The target is a LysR family transcriptional regulator from Escherichia coli.

Target sequence: MMKIEPSILPSLAWFALIVRAGSFSIAASEMGITRAALSQNLKSLEERLNTKLIYRTTRNMSLTEEGQRLYEVLVSALGQIDDAL

Starting minibinder: SVTEEEKKKAKKVIDMAIKDEDEFVKLVKENEPIGYALAYAALLLSMAGELTEEDKKVYESVLKRLEQ

Predicted starting complex, target first:
């Protein structure tokens, strides 16, 4: 199982936001950054992980299997902390 | 927009790091998804305009310690 370096944690948060929003345009707007910056961040993350997380076509996006798995890990981690009380 | 439930969960994660930063760093090293939760929590609160300077400092401190 691949170990994820801490230096990519901010990029993982951006990825999670893209998934949550369902749209690069909506996520970028909510973050107050350009869509180009968000897209470039995702590309850099995918290169560092050597895997595709999101398939993008013209106006559509969808999660790869790895992207879905990663998103579930992120959501589960937040939920586990909530449940610890 | 960020829901109240999301803000509540995000606050819990950050408050854990504030309460005992050393222990929080150990938890992240033992369970990396906790680090993902911290980064996501900070982003959610920032978007909601509710990330305090204390929150930001602990997030940056934890991230820096993890990169070492």
């Amino acid at each position: 199982m691949m170990k994820i370096e801490p230096s990519i944690l901010p990029s993982l948060a951006w990825f999670a936001l893209i998934v949550r929003a369902g749209s690069f345009s909506i996520a970028a707007s909510e973050m107050g950054i350009t869509r180009a910056a968000l897209s470039q961040n995702l590309k850099s993350l995918e290169e560092r992980l050597n895997t595709k997380l999101i398939y993008r076509t013209t106006r559509n996006m969808s999660l790869t299997e790895e992207g879905q798995r990663l998103y579930e890990v992120l959501v589960s981690a937040l939920g586990q902390i909530d449940d610890a009380l | 927009s960020v829901t109240e439930e999301e803000k509540k969960k995000a606050k819990k994660v950050i408050d854990m790091a504030i309460k005992d930063e050393d222990e929080f760093v150990k938890l992240v090293k033992e369970n990396e998804p906790i680090g993902y939760a911290l980064a996501y929590a900070a982003l959610l609160l920032s978007m909601a305009g509710e990330l305090t300077e204390e929150d930001k400092k602990v997030y940056e401190s934890v991230l820096k310690r993890l990169e070492q």

Nothing here is measured: every structure and every effect on binding is a computed prediction.

## Position 59

With Y to H at binder position 59, is binding tightened or loosened? Seemingly neither, in the prediction. Y59 only grazes the target's P10, and histidine finds no lasting partner. The binder's E32 and Y36 also shed some packing, at no apparent cost. The starting design remains the reference, our best so far.

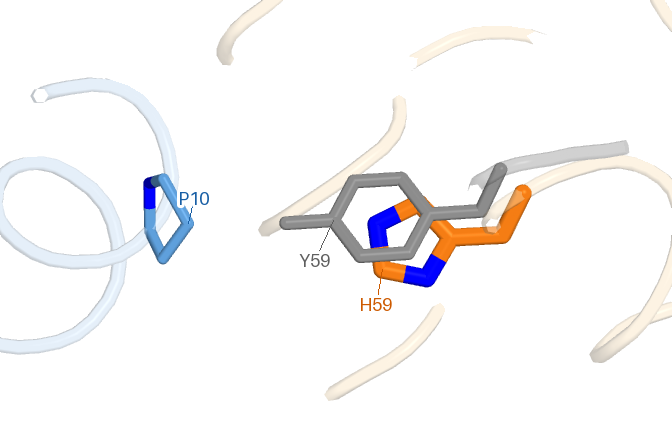
Y to H at position 59 near target P10, with the old side chain gray, the new one orange and target residues blue. Each close-up shows one of several predicted models, with close polar atoms joined by dashes; the description keeps to bonds found in a majority of the models.

## Position 39

If A to Q at position 39 goes into the binder, is the complex more or less stable? Less stable, by prediction. A39 rests against the target's L9, while the glutamine version has no reliable modelled placement. A longer, polar side chain may fit poorly against that leucine. Alanine stays.

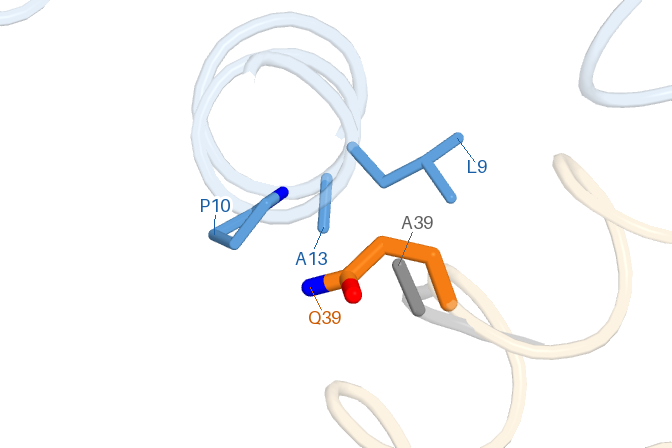
A to Q at position 39, with target L9, P10 and A13.

## Position 43

Does L to I at position 43 cost us any binding? No, it gains predicted binding. In the binder's third helix, isoleucine keeps leucine's contacts with target A13 and L17 but lets go of W14. Nearby, the binder's Y40 gains a hydrogen bond to target Y71 and packs against V75, while binder M16 and E32 lose contacts. The benefit may come from this resettling of the interface. This design becomes the reference.

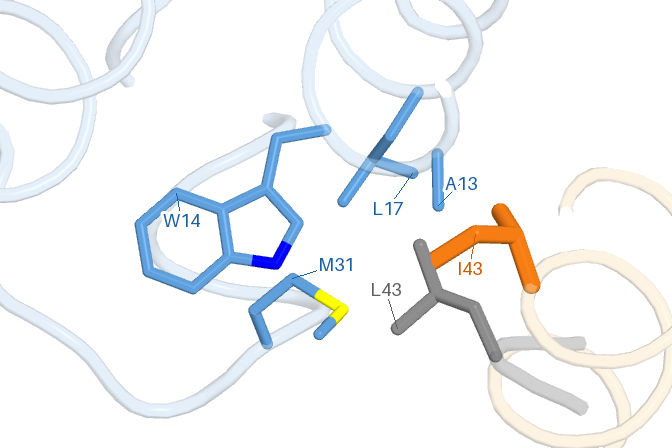
L to I at position 43, with target A13, W14, L17 and M31.

## Position 37

With A to L at position 37, does the binder hold more tightly or more loosely? Far more loosely, by the look of the prediction. A37 lies against the target's A77, and with leucine the binder has no trustworthy placement. Two alanines let helices approach closely, so extra bulk probably pushes them apart. We keep A37.

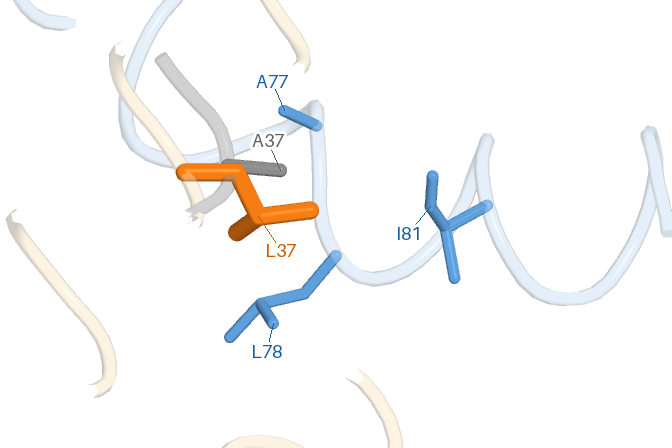
A to L at position 37, with target A77, L78 and I81.

## Positions 37 and 40

Would A to K at position 37, together with Y to V at position 40, make the complex more or less stable? Much less stable, as modelled, with no dependable structure. Lysine brings length and charge to the spot facing target A77. Valine removes a ring that packs against target A16, L74, V75 and L78 and hydrogen-bonds to R20 and Y71. Either could be responsible, and neither is kept.

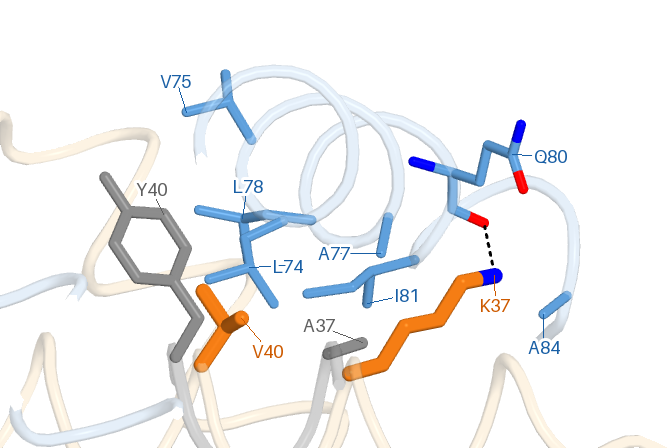
A to K at position 37 and Y to V at position 40, with target L74, V75, A77, L78 and I81.

## Position 39 again

Does A to Y at position 39 cost anything? Yes, a great deal of predicted binding is lost. Where alanine sits against target L9, tyrosine leaves the binder's placement uncertain. Since glutamine also fares poorly, lack of room is the likely explanation. The reference stands.

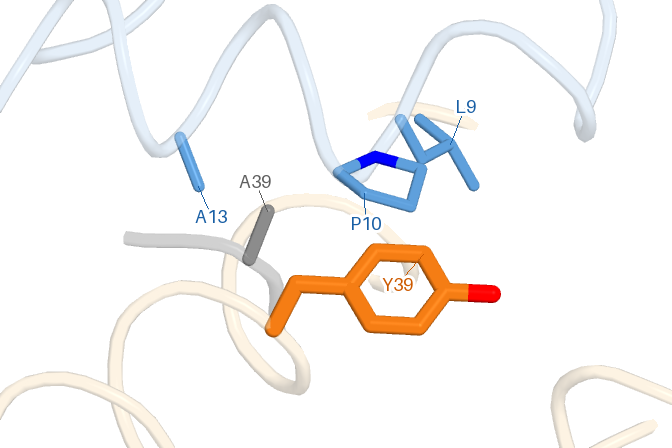
A to Y at position 39, with target L9, P10 and A13.

## Position 47

With M to I at position 47, is binding tightened or loosened? Loosened, the prediction suggests. Methionine lies against target L17 and R20, and isoleucine against L17 and E30. The binder's I43 picks up target W14, but its Y40 loses the hydrogen bond to Y71. A flexible, unbranched chain may follow this surface better, so M47 stays.

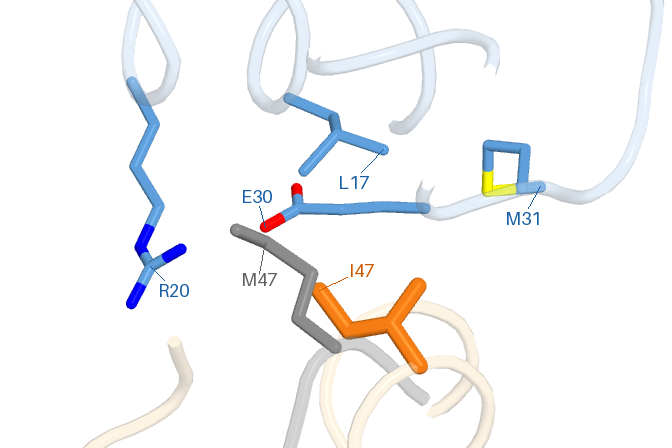
M to I at position 47, with target L17, R20, E30 and M31.

## Positions 44 and 46

If L to Y at position 44 and S to Y at position 46 both go in, is the complex more or less stable? Far less stable, by computation. L44 only brushes target R20 and L78, and S46 is just within reach of M31. Two large rings might crowd the interface, but without a reliable structure we cannot blame either. Both are dropped.

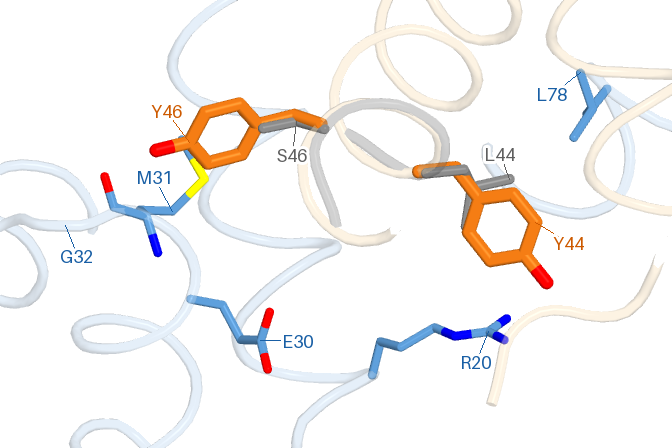
L to Y at position 44 and S to Y at position 46, laid onto the earlier design's pose, with target R20, E30, M31 and L78.

## Position 43 again

Is there a price for I to F at position 43? Yes, predicted binding falls. Isoleucine fits against target A13 and L17, whereas phenylalanine yields no convincing placement. Both are hydrophobic, so the broad, rigid ring is probably the difficulty. We keep I43.

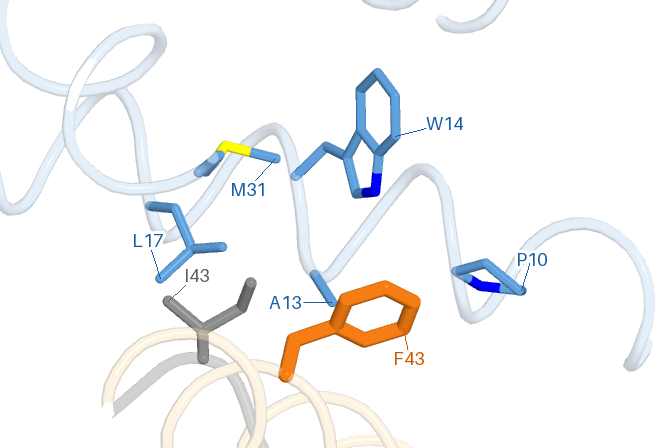
I to F at position 43, with target P10, A13, W14, L17 and M31.

## Positions 13 and 39

With V to I at position 13 and A to D at position 39, is binding tightened or loosened? Greatly loosened, in the prediction, and the docking becomes uncertain. V13, in the binder's first helix, touches target I81, and isoleucine adds just one carbon. Aspartate puts a charge where alanine meets target L9. The other swaps at 39 make it the likelier culprit, though this design cannot separate the two. Neither carries forward.

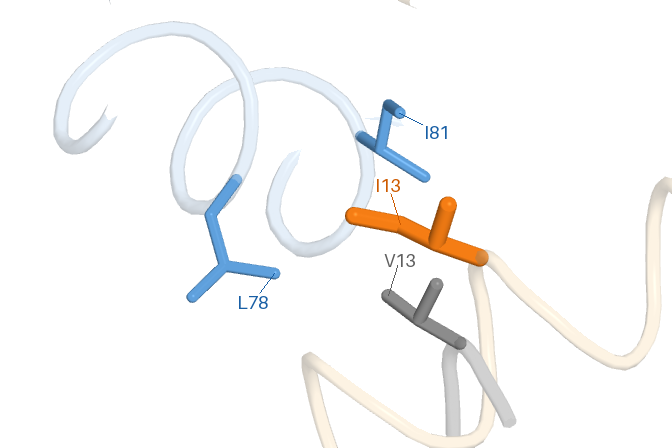
V to I at position 13, with target L78 and I81.

## Position 36

Would Y to F at position 36 leave the complex more or less stable? More stable, as modelled. Tyrosine hydrogen-bonds to the backbone of target I4 and touches I4 and V73. Without the hydroxyl, the ring instead settles among target L12, A13, A16, L74 and L78, a hydrophobic pocket that plausibly repays the lost bond.

The binder's Y40 also gains target A13 and L17, and its S1 makes a backbone hydrogen bond to E30, while binder K9, V13 and A37 lose packing. This is the new reference.

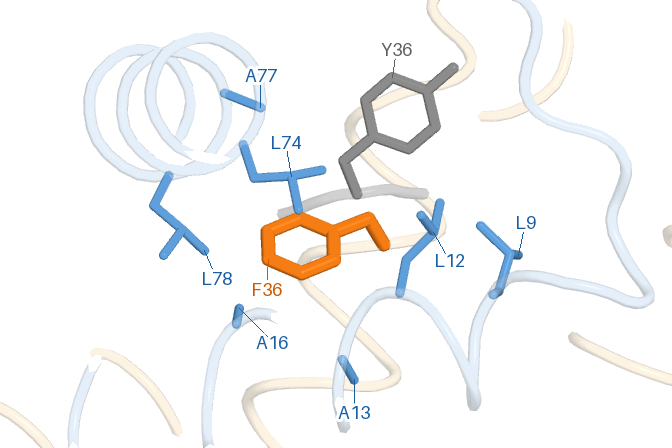
Y to F at position 36, with target L12, A13, A16, L74 and L78.

## Positions 32 and 33

Do E to P at position 32 and P to L at position 33 cost us any binding? No, they bring a large predicted gain. In the reference, E32 hardly reaches target K3 and I4, and P33 only skims A77. Now P32 packs against I4 and L33 against A77. Closer nonpolar contact probably helps, and proline often suits the start of a helix, as here. The swaps share the credit, and both enter the reference.

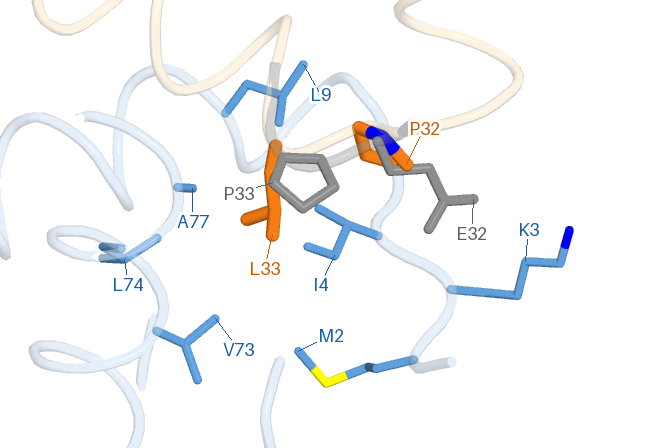
E to P at position 32 and P to L at position 33, with target K3, I4, V73 and A77.

## Position 47 again

With M to E at position 47, is binding tightened or loosened? Sharply loosened, by the look of the model. In the current reference, methionine covers target L17, E30 and M31. Glutamate gives up that packing and sets its negative charge near E30, which likely repels it. The binder's S1, I43 and L44 lose contacts too. Methionine stays.

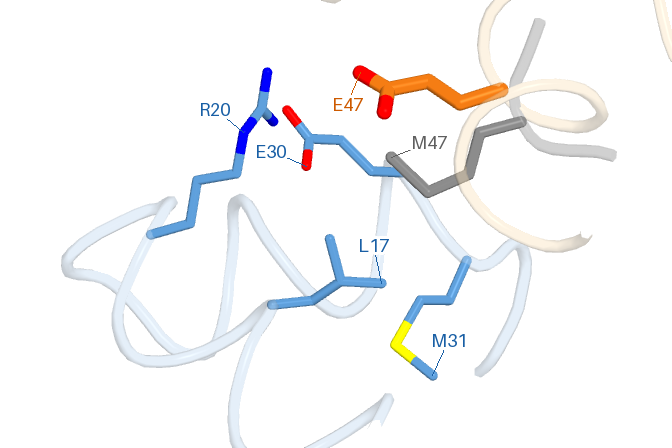
M to E at position 47, with target L17, R20, E30 and M31.

## Position 36 again

If F to Y at position 36 goes in, is the complex more or less stable? Much less stable, by prediction. The ring touches the same target residues, L12, A13, A16, L74 and L78, and the binder's L33 even gains V73, so the contacts do not explain the drop. Burying a hydroxyl in an oily pocket may be the cost. We keep F36.

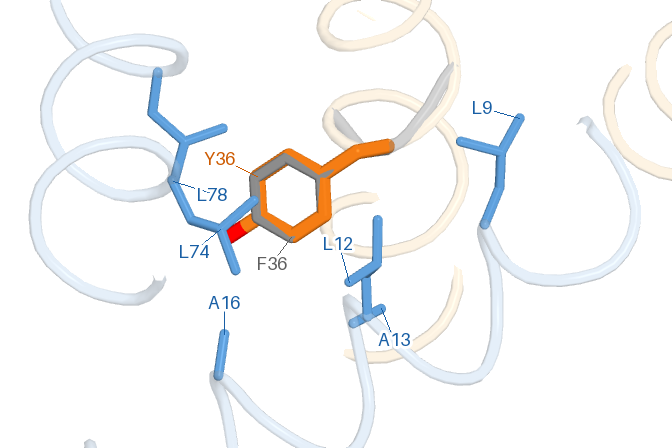
F to Y at position 36, with target L12, A13, A16, L74 and L78.

## Another swap at position 43

Does I to M at position 43 cost anything? No, predicted binding holds about level. Isoleucine now touches target L17 and M31. Methionine reaches P10, A13, W14 and L17, and the binder's L44 gains target R20. Wider contact brings no clear advantage, so the reference keeps I43.

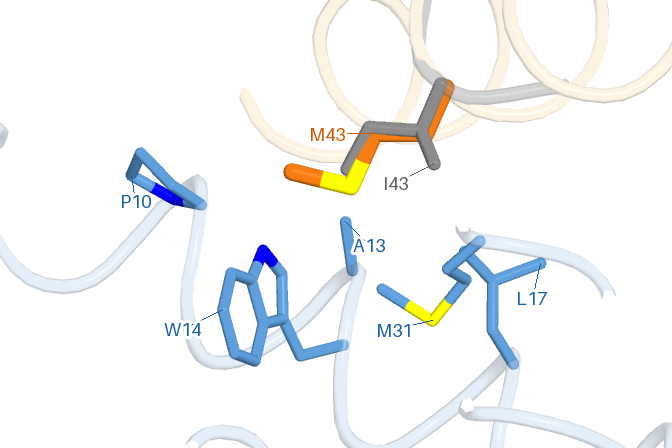
I to M at position 43, with target P10, A13, W14, L17 and M31.

## Position 33

With L to I at position 33, is binding tightened or loosened? Loosened, the prediction says. Both side chains pack against target A77, so the contacts offer no explanation. Isoleucine branches closer to the backbone, which may suit this helical turn less well. L33 stays.

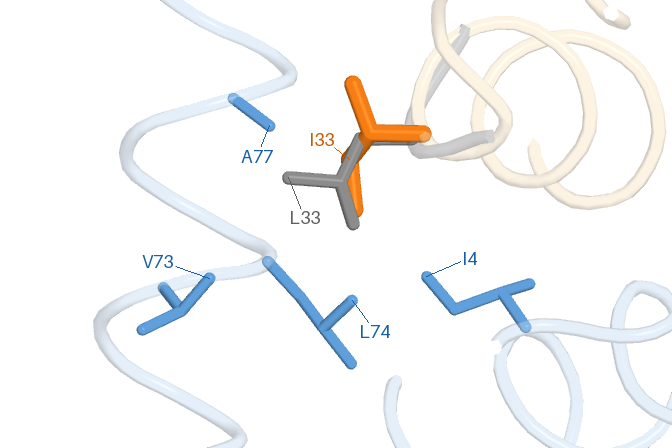
L to I at position 33, with target I4, V73, L74 and A77.

## What this target wants

The best design carries E to P at position 32, P to L at 33, Y to F at 36 and L to I at 43. It is predicted to bind far better than the start, with a confidently modelled interface.

Final sequence: SVTEEEKKKAKKVIDMAIKDEDEFVKLVKENPLIGFALAYAAILLSMAGELTEEDKKVYESVLKRLEQ

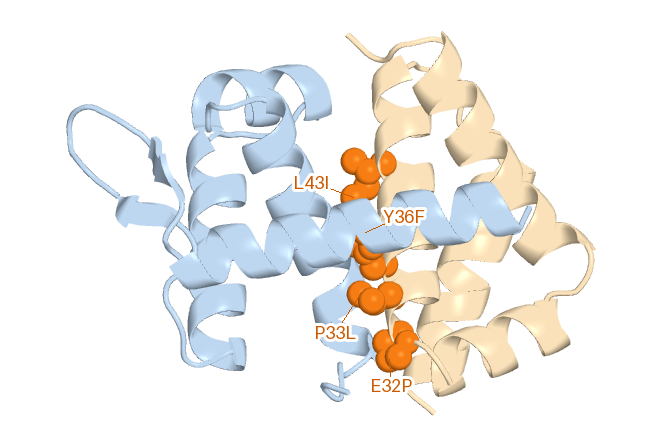
The final complex, with the target pale blue, the binder pale orange and side chains that differ from the start as orange spheres.

The predictions favor a largely hydrophobic face on the binder's third helix. Phenylalanine at 36 fills the pocket of target L12, A13, A16, L74 and L78, with the binder's Y40 packed alongside. Proline at 32 and leucine at 33 work as a pair against target I4 and A77. Position 43 prefers isoleucine or methionine near target L17, and 47 prefers methionine over L17, E30 and M31. At the edges, binder E6 and K12 form salt bridges to target R20 and D82, though neither was varied.

The predictions also favor leaving alanine at 37 and 39, where every design with a larger residue fares worse. They argue against a hydroxyl on the ring at 36, phenylalanine at 43, isoleucine at 33 or 47, paired tyrosines at 44 and 46, and a negative charge at 47 beside the target's E30.